# Reading a Binding Site: Questions on an Antibody Against a DUF2249 Protein

F83 is the most distinctive residue of this site: a large aromatic ring one place from the end of the target chain, in a loop with D80, G81, S82 and A84. Around it lie a helix carrying V46, Y49, H50 and A53, a strand running from R61 to S64, and the loop residues R57 and D58. The surface therefore offers aromatic rings, both kinds of charge and exposed backbone.

The target is a DUF2249 domain-containing protein from Aquabacterium sp. The binder is an antibody Fv, made of a heavy-chain and a light-chain variable domain. Every structure and outcome below is a computed prediction, and none has been tested in the laboratory.

Target sequence: MSELSTGGLLDVRHLRPHERHAVILASFDALAEGQAIEVVSDHQPVALYHQFASIRRDQFRWESVECGPQVWRVRIQRQDGSFA

Starting design: VH: QVQLQQSDAELVKPGASVKISCKASGYTSTGKFMHWAKQKPEQGLEWIGYINLDNGGTKYNEKFKGKATLTADKSSSTAYMQLNSLTSEDSAVYFCKRSDLPHWGQGTTLTVSS VL: DIQMTQSPASLSVSVGETVTITCRASENIEWSLAWYQQKQGKSPQLLVYAARDLEDGVPSRFSGSGSGTQYSLKINSLQSEDFGSYYCQHSWNTPLTFGGGTRLEIK

Structure prediction before any mutation:
């Protein structure tokens, strides 16, 4: 059904800002352990990182793939029991 | 409030093994990982490894492979760390820490003495 | 392995002073850094996670900052209960590693 549940690209630039985090979290939660999504944003996702750190502590790995100035890409992997 | 209660201090001879326990009490936490750390007074803190409380999967600091074995009993909410082939270098305080909790267990002092 | 270089190793300061402790990671750890306080004879207690997020119940005189490889813990207007040891720890990958610690002593 959704490419996001098997790991894929999630471009949130067309979403309203307050909707972005909920969509990203839903896509992350649909991942199997070890799978990842790549989030494409028009702003550096600092607030998103801290939200993940707060509510998905020890369940994710965060890797910046592209760091602006126009496009930010971050790969967010659901942990396969490997990192704390 | 969840608390982590570790087993009592141990005094053992070189070559022996010891099994330190860490029991969660209060309520079942949603955290998946129990970490273990070693602290010697002069050497600071070292991460030993973790165990995934849901599936039993483990990850070890390479320094502690073969020295430590991590297990867990989900039904009793207890994690265990066995330390093998003890030497004086293993004398330390050992802590458990659940990944979703802000505090650590109270520590278990291990003294290896001939 | 990622090395965490913490400084200073010790400080002798008075109640009411402001202190900054720093940690440098040998690689980018993308805010995956915690600060712990440890009183003598006690277990560590979490102060800050995710570089800047204060754990519930921690006084607001503590603050964390930094990104990439450079991180700091600031303690404003020290209180008598703030003396002890402080450690940073990264959780970017395994093995997790700690800074060497900072012993904060009363002058």
């Amino acid at each position: 059904m959704s490419e996001l549940s098997t790991g894929g690209l999630l471009d949130v630039r067309h979403l309203r800002p307050h909707e972005r985090h909920a969509v990203i979290l839903a896509s992350f939660d649909a991942l199997a352990e070890g799978q990842a999504i790549e989030v494409v944003s028009d702003h550096q996702p600092v607030a998103l990182y801290h939200q993940f750190a707060s509510i998905r502590r020890d369940q994710f790995r965060w890797e910046s793939v592209e760091c602006g100035p126009q496009v930010w890409r971050v790969r967010i992997q659901r942990q396969d029991g490997s990192f704390a | 409030q969840v608390q982590l209660q570790q087993s009592d201090a141990e005094l053992v001879k070189p070559g022996a093994s010891v099994k330190i326990s860490c029991k969660a009490s209060g309520y079942t936490s949603t955290g998946k990982f129990m970490h273990w750390a070693k602290q010697k007074p002069e050497q600071g803190l070292e991460w030993i490894g973790y165990i995934n409380l849901d599936n039993g999967g483990t990850k070890y600091n390479e320094k502690f492979k073969g020295k430590a074995t991590l297990t867990a009993d989900k039904s009793s909410s207890t994690a265990y760390m066995q330390l093998n082939s003890l030497t004086s270098e293993d004398s330390a305080v050992y802590f458990c820490k659940r990944s979703d909790l802000p505090h650590w267990g109270q520590g278990t002092t291990l003294t290896v003495s001939s | 392995d990622i090395q965490m270089t913490q400084s200073p190793a010790s400080l002798s300061v008075s109640v009411g002073e402001t202190v900054t402790i720093t940690c440098r990671a040998s690689e980018n750890i993308e805010w995956s850094l915690a600060w712990y306080q440890q009183k003598q004879g006690k277990s560590p207690q979490l102060l800050v996670y995710a570089a800047r997020d204060l754990e519930d119940g921690v006084p607001s005189r503590f603050s964390g900052s930094g990104s990439g490889t450079q991180y700091s813990l600031k303690i404003n207007s020290l209180q008598s209960e703030d003396f002890g040891s402080y450690y940073c720890q990264h959780s970017w990958n395994t093995p997790l590693t700690f800074g060497g610690g900072t012993r904060l002593e009363i002058k």

Residues are numbered sequentially along each chain, not by an antibody scheme. In the starting model, heavy-chain S99 hydrogen-bonds to target D58, light-chain E55 forms a salt bridge with target R57, and light-chain T94 rests against target F83. Each variant is compared with the current lead, which at first is the starting design.

## 1. Heavy-chain G57N and L101G, light-chain S91D

G57 sits in CDR-H2, L101 in CDR-H3 and S91 in CDR-L3. What happens when all three mutations are made together?

Result: The variant is predicted to weaken binding by a large margin, so the starting design remains the current lead. Before the change, G57 and L101 have no steady contact with the target, and S91 only grazes target A84. Afterwards the model cannot place the binder with confidence, so the new contacts cannot be read and the cause stays open.

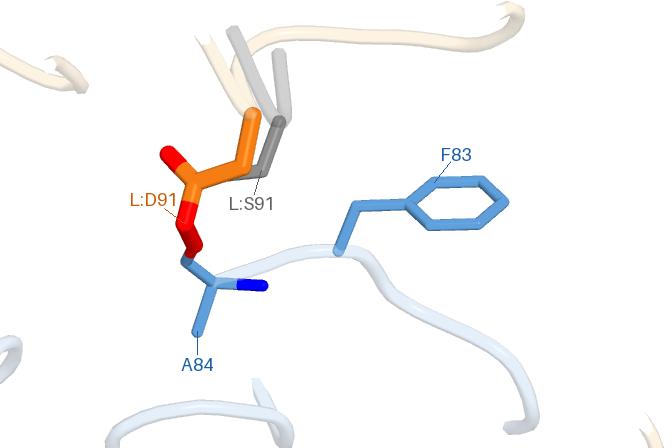
Light-chain S91D with target residues F83 and A84; the old side chain is gray, the new one orange and the target blue. In every panel, a dashed line is a polar contact in that particular model; the text follows the consensus of the predictions, so the two can differ.

## 2. Heavy-chain D100G and L101G, light-chain S91D

L101G and S91D return, now joined by D100G in CDR-H3 instead of G57N. Does the new partner matter?

Result: This combination is computed to be favorable, and it becomes the current lead. D100 had only a slight contact with target D58; G100 pairs backbone to backbone with target S82 and F83. G101 lightly touches target R57, F83 and A84. D91 lies against S82 and F83, and its side chain hydrogen-bonds to the F83 backbone. The whole pose shifts: heavy-chain H35 and K97 now reach F83, while light-chain D53 loses its hydrogen bond to target H50. Smaller residues in CDR-H3 may let that loop come closer to the target, but the three mutations cannot be credited separately.

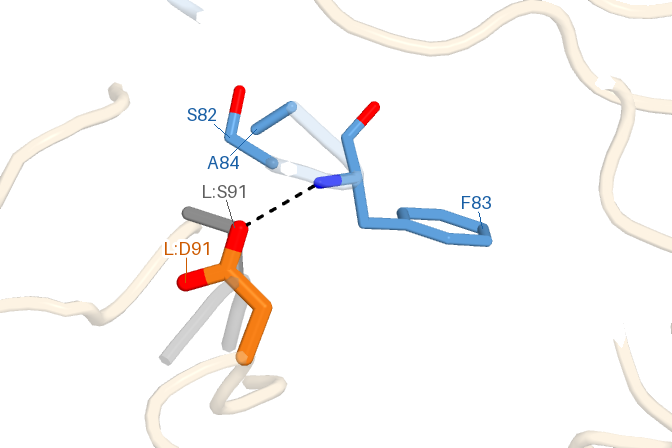
Light-chain S91D with target residues S82, F83 and A84.

## 3. Heavy-chain F33V

F33, in CDR-H1, is a large aromatic residue. What if it becomes the smaller valine?

Result: The mutation is predicted to strengthen binding, and V33 is carried forward. F33 lay against target D80 and G81, whereas V33 keeps only the G81 contact. The contacts alone do not explain a gain; perhaps a compact hydrophobic side chain simply fits better beside a glycine.

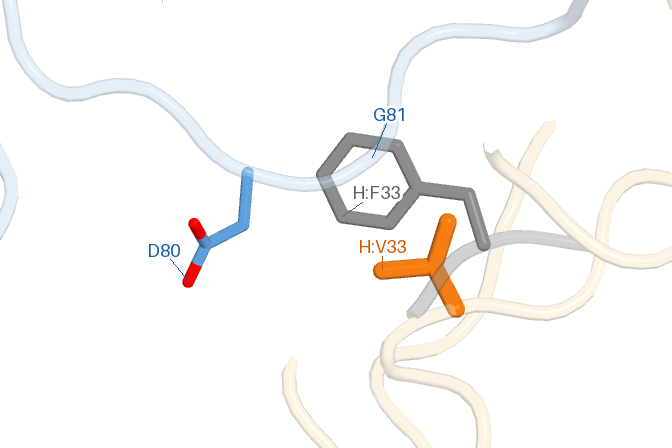
Heavy-chain F33V with target residues D80 and G81.

## 4. Heavy-chain S99G

S99 is in CDR-H3, next to G100. Can its small side chain be removed?

Result: Removing it is computed to be unfavorable, so the current lead keeps S99. The serine hydrogen-bonds to target D58 and rests on target G81; G99 merely grazes target S82 and F83. There are new contacts elsewhere: heavy-chain H35 hydrogen-bonds to the S82 backbone, Y50 meets G81, and G100 pairs with the F83 backbone. They do not make up the difference in the prediction, probably because glycine has no polar side chain to offer D58.

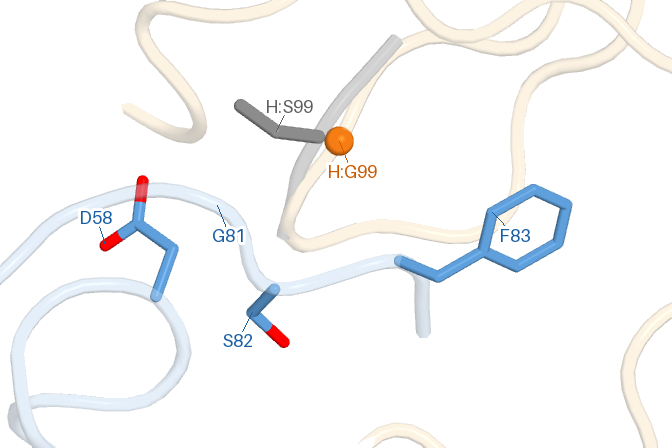
Heavy-chain S99G with target residues D58, G81, S82 and F83.

## 5. Heavy-chain G101K

G101 is also in CDR-H3. Would a long, positively charged lysine find a partner there?

Result: Lysine is predicted to weaken binding here, and G101 stays. The glycine lightly touched target R57, F83 and A84; K101 still only grazes F83 and A84. Heavy-chain V33 gains contact with target D80 and light-chain Y49 with target A53, but S99 loses its hydrogen bond to D58, and light-chain E30 loses its contacts with target W62 and E63. The likely problem is bulk: a long side chain takes up room without earning a firm contact.

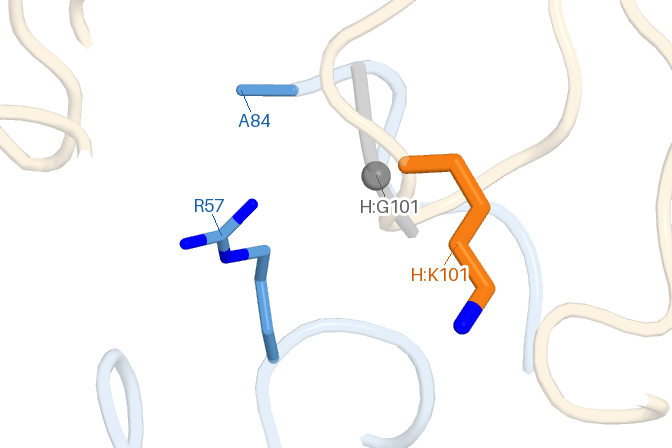
Heavy-chain G101K with target residues R57 and A84.

## 6. Light-chain A50Y

A50, in CDR-L2, is small. Does a large aromatic side chain make better use of the place?

Result: No; the variant is computed to be strongly unfavorable, and the current lead is unchanged. A50 rests on target Y49. Y50 covers more, lying against Y49, A53, R57 and F60, with its side chain hydrogen-bonded to the D58 backbone. Light-chain D91 also gains a backbone hydrogen bond to target R61. Yet light-chain E30 loses its contact with target E63 and its hydrogen bond to the S64 backbone. The bulky ring probably disturbs the surrounding fit, a reminder that more contact is not always better.

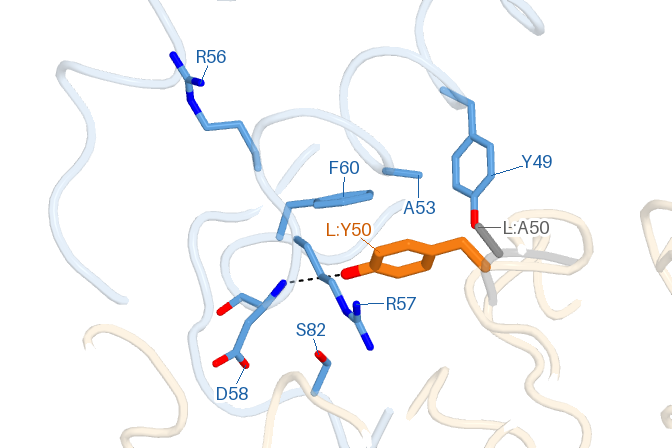
Light-chain A50Y with target residues Y49, A53, R56, R57, D58, F60 and S82.

## 7. Heavy-chain G100Q and G101T, light-chain D91E

Two CDR-H3 glycines gain polar side chains, and the acid in CDR-L3 grows longer. Is this an improvement?

Result: Together these mutations are predicted to weaken binding, so none is kept. G100 loses its backbone pairing with target S82; Q100 instead uses its backbone to hydrogen-bond to target D58 and lies against D58 and Q59. T101 only grazes D58. D91 held S82 and F83, but E91 moves to A84 and comes near the like-charged D58, a plausible source of repulsion. Heavy-chain S99 also loses D58 and G81, and light-chain E30 loses W62, while light-chain Y49 gains A53. No single mutation can be blamed.

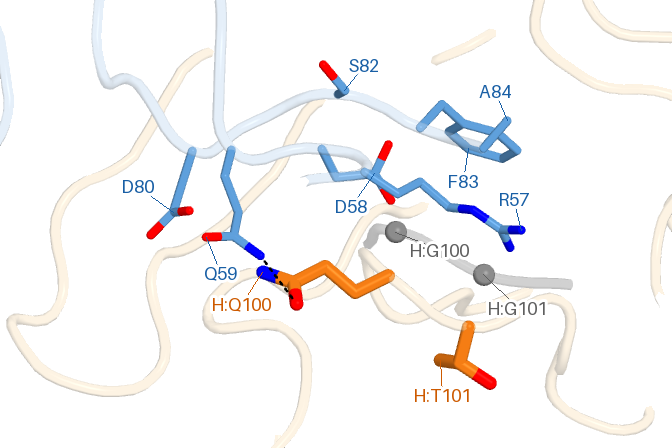
Heavy-chain G100Q and G101T with target residues R57, D58, Q59, D80, S82, F83 and A84.

## 8. Heavy-chain G100E

What does an acidic side chain do at position 100, in CDR-H3, when nothing else changes?

Result: It is computed to be unfavorable, and G100 remains in the current lead. The glycine's backbone pairing with target S82 disappears. E100 contacts target D58, hydrogen-bonding to it through the backbone, and also hydrogen-bonds to target Q59. Light-chain D91 gains a hydrogen bond to the A84 backbone, but heavy-chain S99 loses G81 and light-chain L46 loses A84. Placing a negative glutamate beside the negative D58 probably costs more than the new contacts return.

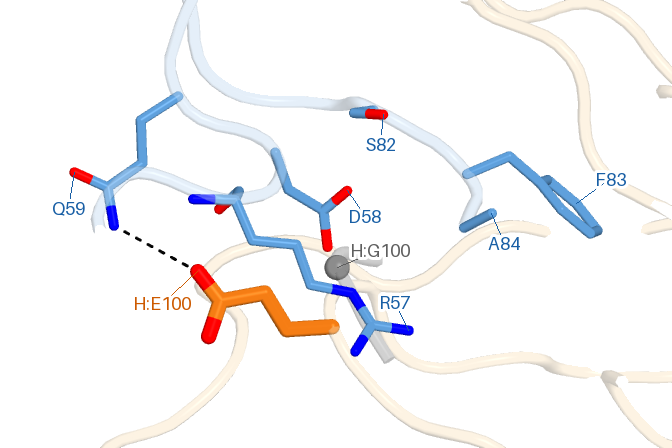
Heavy-chain G100E with target residues R57, D58, Q59, S82, F83 and A84.

## 9. Heavy-chain K97R, light-chain A34N and A50G

K97 is in CDR-H3, A34 in CDR-L1 and A50 in CDR-L2. Is K97R harmless because the charge is kept, and do the other two matter?

Result: The trio is predicted to weaken binding greatly, and the current lead stands. K97 rests on target F83 and hydrogen-bonds to its backbone; R97 only grazes target D58. A34 had a slight contact with target A84, which N34 lacks, and G50 keeps just a light touch on target Y49 and H50. The pose shifts, and heavy-chain S99 and G100 lose their hydrogen bonds to the target. Arginine's larger head may not fit where lysine does, but the mutations came together and the blame cannot be divided.

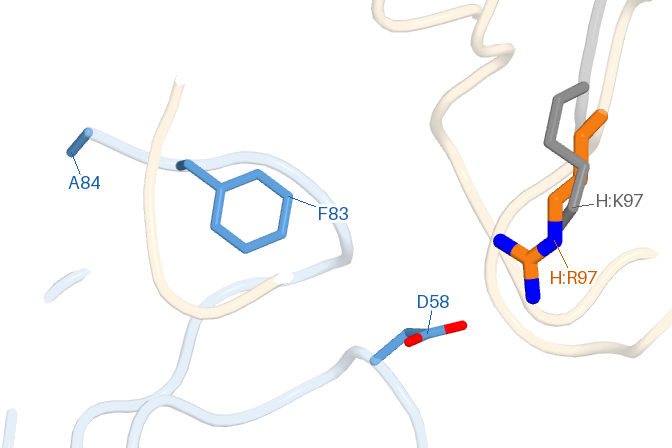
Heavy-chain K97R with target residues D58, F83 and A84.

## 10. Light-chain E30D

E30 is in CDR-L1. What if the acid stays but its side chain becomes shorter?

Result: The shorter acid is computed to be favorable, and D30 joins the current lead. E30 touched target W62, E63 and S64 and hydrogen-bonded to both the side chain and the backbone of S64. D30 keeps both hydrogen bonds and the W62 contact but no longer lies against E63. Easing two negative charges apart is a reasonable explanation.

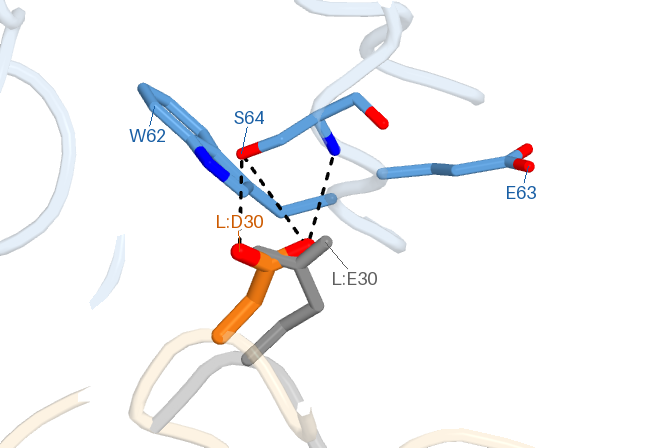
Light-chain E30D with target residues W62, E63 and S64.

## 11. Light-chain S32N, W92Y and T94Y

S32 is in CDR-L1, W92 and T94 in CDR-L3. What do an asparagine and two tyrosines bring?

Result: The set is predicted to strengthen binding and becomes the current lead. S32 grazed target Y49, while N32 hydrogen-bonds to it and rests against it. W92 had a hydrogen bond to the W62 backbone; Y92 instead lies on target E63, reaches the S64 backbone with its side chain, and uses its own backbone to bond to R61. T94 had no steady contact, but Y94 hydrogen-bonds to target R61 and Q79. Heavy-chain V33 gains D80 and light-chain W31 gains H50, although D91 no longer rests on F83. Tyrosine offers both a ring and a polar hydroxyl, which may suit this mixed strand; the separate contributions are unknown.

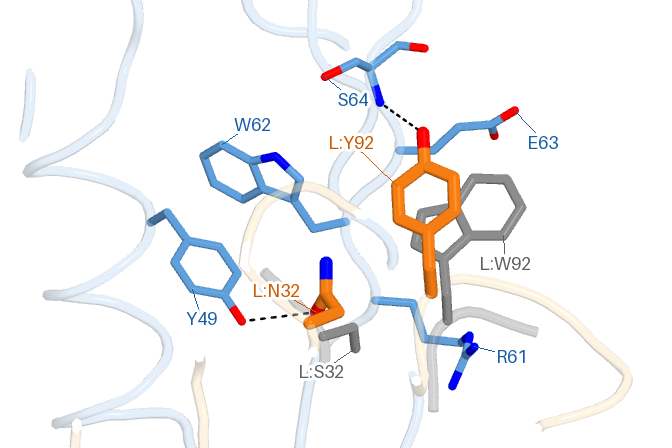
Light-chain W92Y and S32N with target residues Y49, R61, W62, E63 and S64.

## 12. Light-chain D91G, Y94G and L96F

All three positions are in CDR-L3. Can two side chains be stripped away if a third grows?

Result: The exchange is computed to be unfavorable and is dropped. In the current lead, D91 forms a salt bridge with target R61 and hydrogen-bonds to the F83 backbone, and Y94 bonds to R61 and Q79. Both glycines lose all steady contact. L96 rests on F83, but F96 only grazes R61 and G81. Light-chain Y92 also loses its bond to R61, while W31 gains W62. The loss of charged and polar partners for R61 probably matters, though the mutations are not separated.

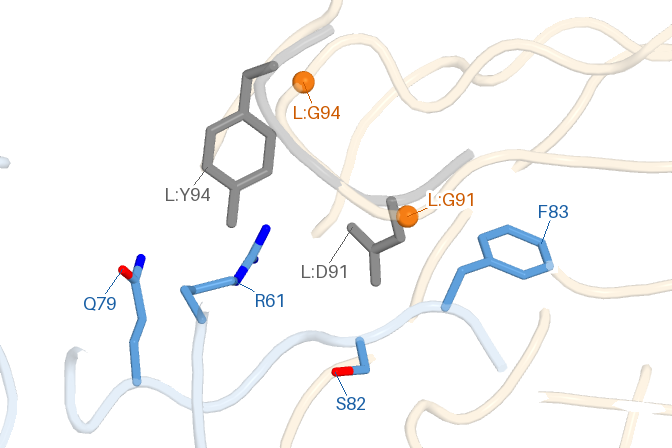
Light-chain D91G and Y94G with target residues R61, Q79, S82 and F83.

## 13. Heavy-chain S99G, light-chain N32K and E55Q

S99G returns, with N32K in CDR-L1 and E55Q in CDR-L2. How does it fare in this company?

Result: The combination is predicted to weaken binding by a wide margin, so the current lead is untouched. S99 again gives up its hydrogen bond to target D58. K32 still lies on target Y49 but no longer hydrogen-bonds to it, and Q55 keeps a hydrogen bond to target R57 in place of a salt bridge, as expected when a charge is removed. New contacts, including a heavy-chain K32 backbone bond to D58, come with losses at heavy-chain V33 and light-chain Y92 and Y94. S99G was unfavorable alone; the shares of the other two are unresolved.

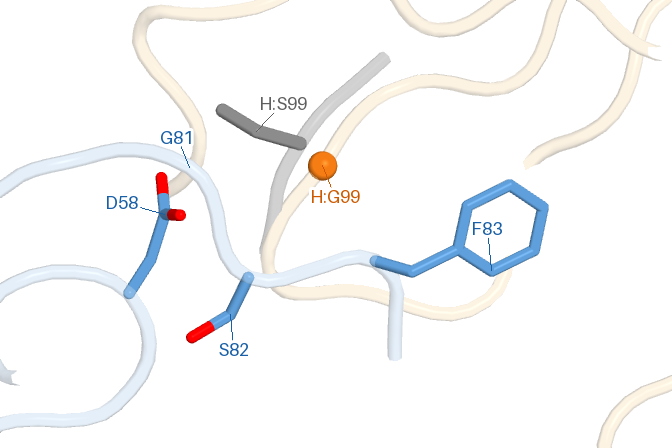
Heavy-chain S99G with target residues D58, G81, S82 and F83.

## 14. Heavy-chain M34I and G57N, light-chain D53S

M34 is in CDR-H1, G57 in CDR-H2 and D53 in CDR-L2. Can mutations matter where the target is hardly touched?

Result: This variant is computed to be favorable and becomes the current lead. Neither M34 nor G57 has a steady target contact before or after, and D53 gives up only slight touches on target H50 and A53. The contacts therefore do not explain the gain. G57N also appeared in the first, strongly unfavorable variant, so its effect cannot be judged apart from its companions.

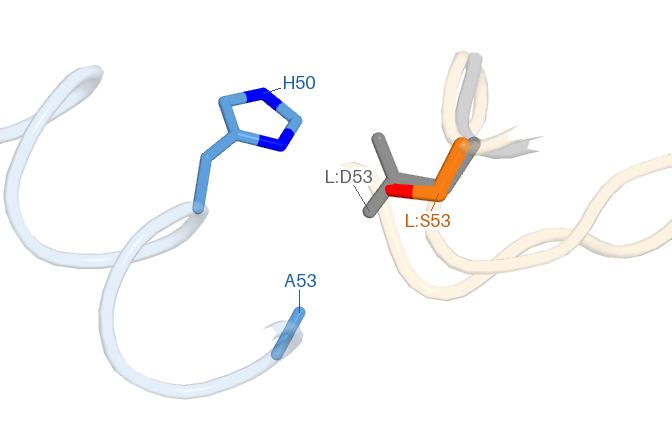
Light-chain D53S with target residues H50 and A53.

## 15. Heavy-chain T30S, light-chain A34S and D91Y

T30 is in CDR-H1, A34 in CDR-L1 and D91 in CDR-L3. Tyrosine already sits at two nearby positions in CDR-L3; does it also suit position 91?

Result: The variant is predicted to weaken binding, and D91 stays. S30 and S34 keep the same slight touches, on target D58 and A84 respectively. Y91 rests on A84 but loses the salt bridge to R61 and the hydrogen bond to the F83 backbone. Also lost are the contacts of heavy-chain V33 with D80 and light-chain L46 with A84, and the hydrogen bond from Y94 to R61. An uncharged tyrosine cannot replace aspartate's salt bridge, which is the likeliest reason, though not an isolated one.

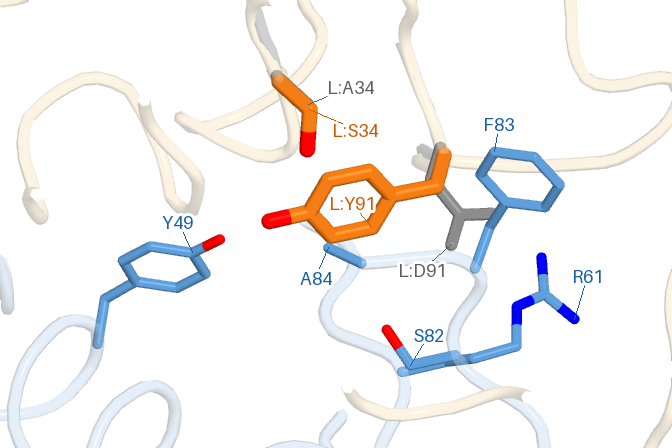
Light-chain D91Y and A34S with target residues Y49, R61, S82, F83 and A84.

## 16. Light-chain R52E

R52 is in CDR-L2. What happens when its charge is reversed?

Result: Almost nothing: predicted binding is about the same, and the current lead keeps R52. Either residue hydrogen-bonds to target H50 and lies against it. Both side chains are long and polar, which may be all this position needs.

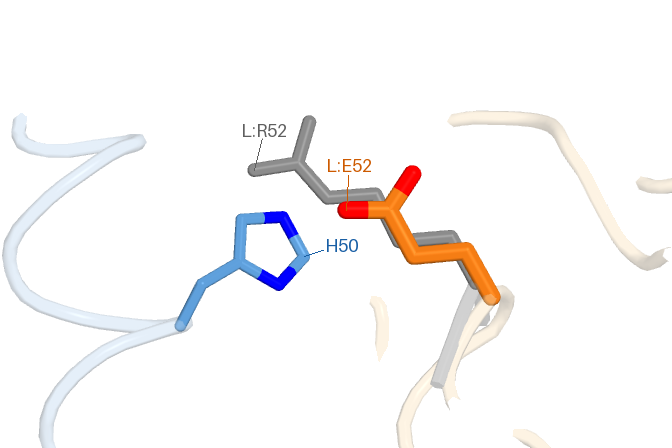
Light-chain R52E with target residue H50.

## 17. Heavy-chain K97T and G100A, light-chain Y92F

Three side chains change modestly, two in CDR-H3 and one in CDR-L3. Are small changes safe?

Result: Together they are computed to be strongly unfavorable, and all are dropped. T97 still rests on target F83 but loses the hydrogen bond to its backbone. A100 keeps the backbone pairing with S82 and adds contact with D58. F92 stays on E63 but loses its bonds to R61 and the S64 backbone, and heavy-chain V33 loses D80. Missing polar groups at 97 and 92 are a likely cause, although the mutations are not separated.

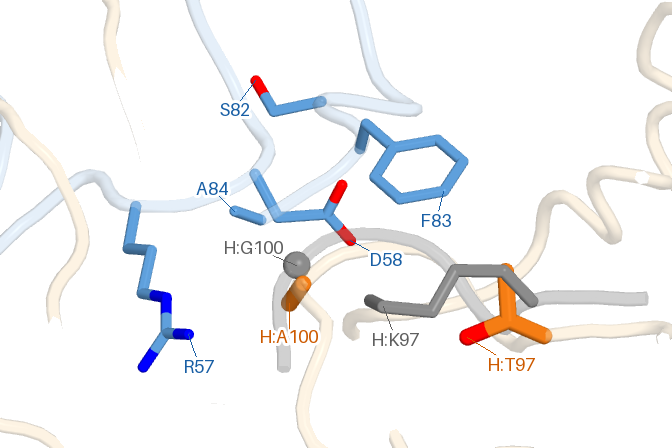
Heavy-chain G100A and K97T with target residues R57, D58, S82, F83 and A84.

## 18. Heavy-chain G31L, light-chain N28S and D91N

G31 is in CDR-H1, N28 in CDR-L1 and D91 in CDR-L3. Is asparagine, so close in shape to aspartate, an adequate stand-in?

Result: The variant is predicted to weaken binding and is not adopted. L31 loses the backbone hydrogen bond that G31 makes to target D58, and S28 loses a slight touch on target S64. N91 still hydrogen-bonds to R61 and adds S82, but the salt bridge and the bond to the F83 backbone are gone. Losing the negative charge opposite R61 probably hurts, with G31L a possible contributor.

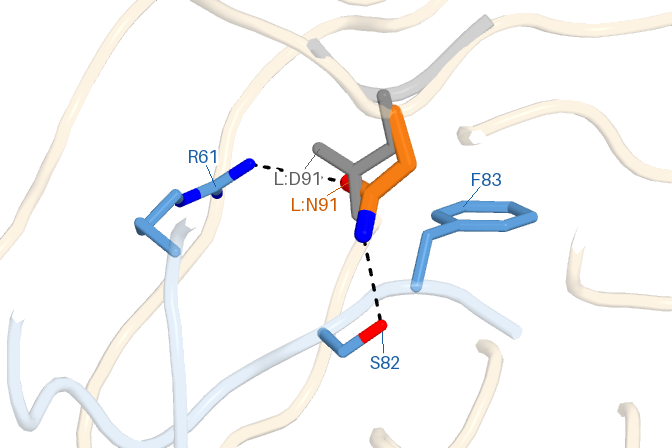
Light-chain D91N with target residues R61, S82 and F83.

## The best design

The best design is the variant with heavy-chain M34I and G57N and light-chain D53S, built on the earlier gains. It is predicted to bind far more strongly than the starting design.

Final design: VH: QVQLQQSDAELVKPGASVKISCKASGYTSTGKVIHWAKQKPEQGLEWIGYINLDNGNTKYNEKFKGKATLTADKSSSTAYMQLNSLTSEDSAVYFCKRSGGPHWGQGTTLTVSS VL: DIQMTQSPASLSVSVGETVTITCRASENIDWNLAWYQQKQGKSPQLLVYAARSLEDGVPSRFSGSGSGTQYSLKINSLQSEDFGSYYCQHDYNYPLTFGGGTRLEIK

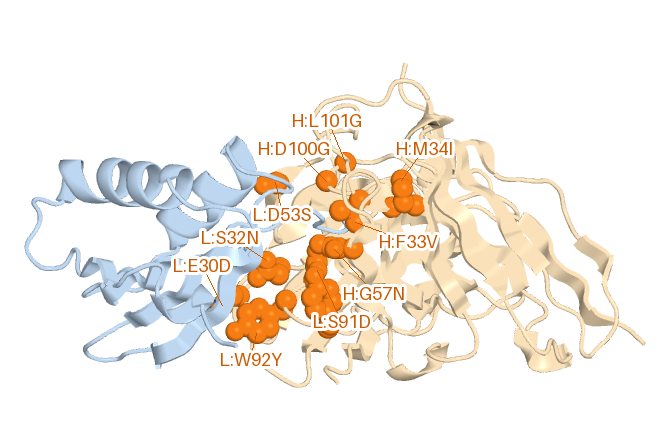
The whole final complex, with the target pale blue, the binder pale orange, and the side chains that differ from the start shown as orange spheres.

## What this target wants from a binder

The predictions favor a binder that closes around F83 and the target's last loop. In CDR-H3, they favor lysine at heavy-chain 97, serine at 99 to meet D58, and glycine at 100 and 101. The evidence is firmest against glycine at 99, glutamate at 100 and lysine at 101, each tested alone; the other replacements came in groups. A compact valine at heavy-chain 33 is preferred to phenylalanine beside G81.

On the light chain, aspartate at 91 is the best supported choice for R61 and the F83 backbone: glutamate, glycine, tyrosine and asparagine all appear in weaker variants, though never alone. Aspartate at 30 suits S64 better than the longer glutamate near E63. Asparagine at 32 and tyrosines at 92 and 94 arrived as a favorable set, serving Y49, R61, E63, S64 and Q79. Small alanine at 50 is favored over tyrosine, and E55 offers a salt bridge to R57. Position 52 tolerates either charge next to H50.

What to avoid, on these predictions, is extra acid near D58, bulk at heavy-chain 101 and light-chain 50, and the loss of polar groups that hold R61, D58 or the F83 backbone. The gain from the last favorable set remains unexplained by contacts, so residues away from the interface deserve attention too.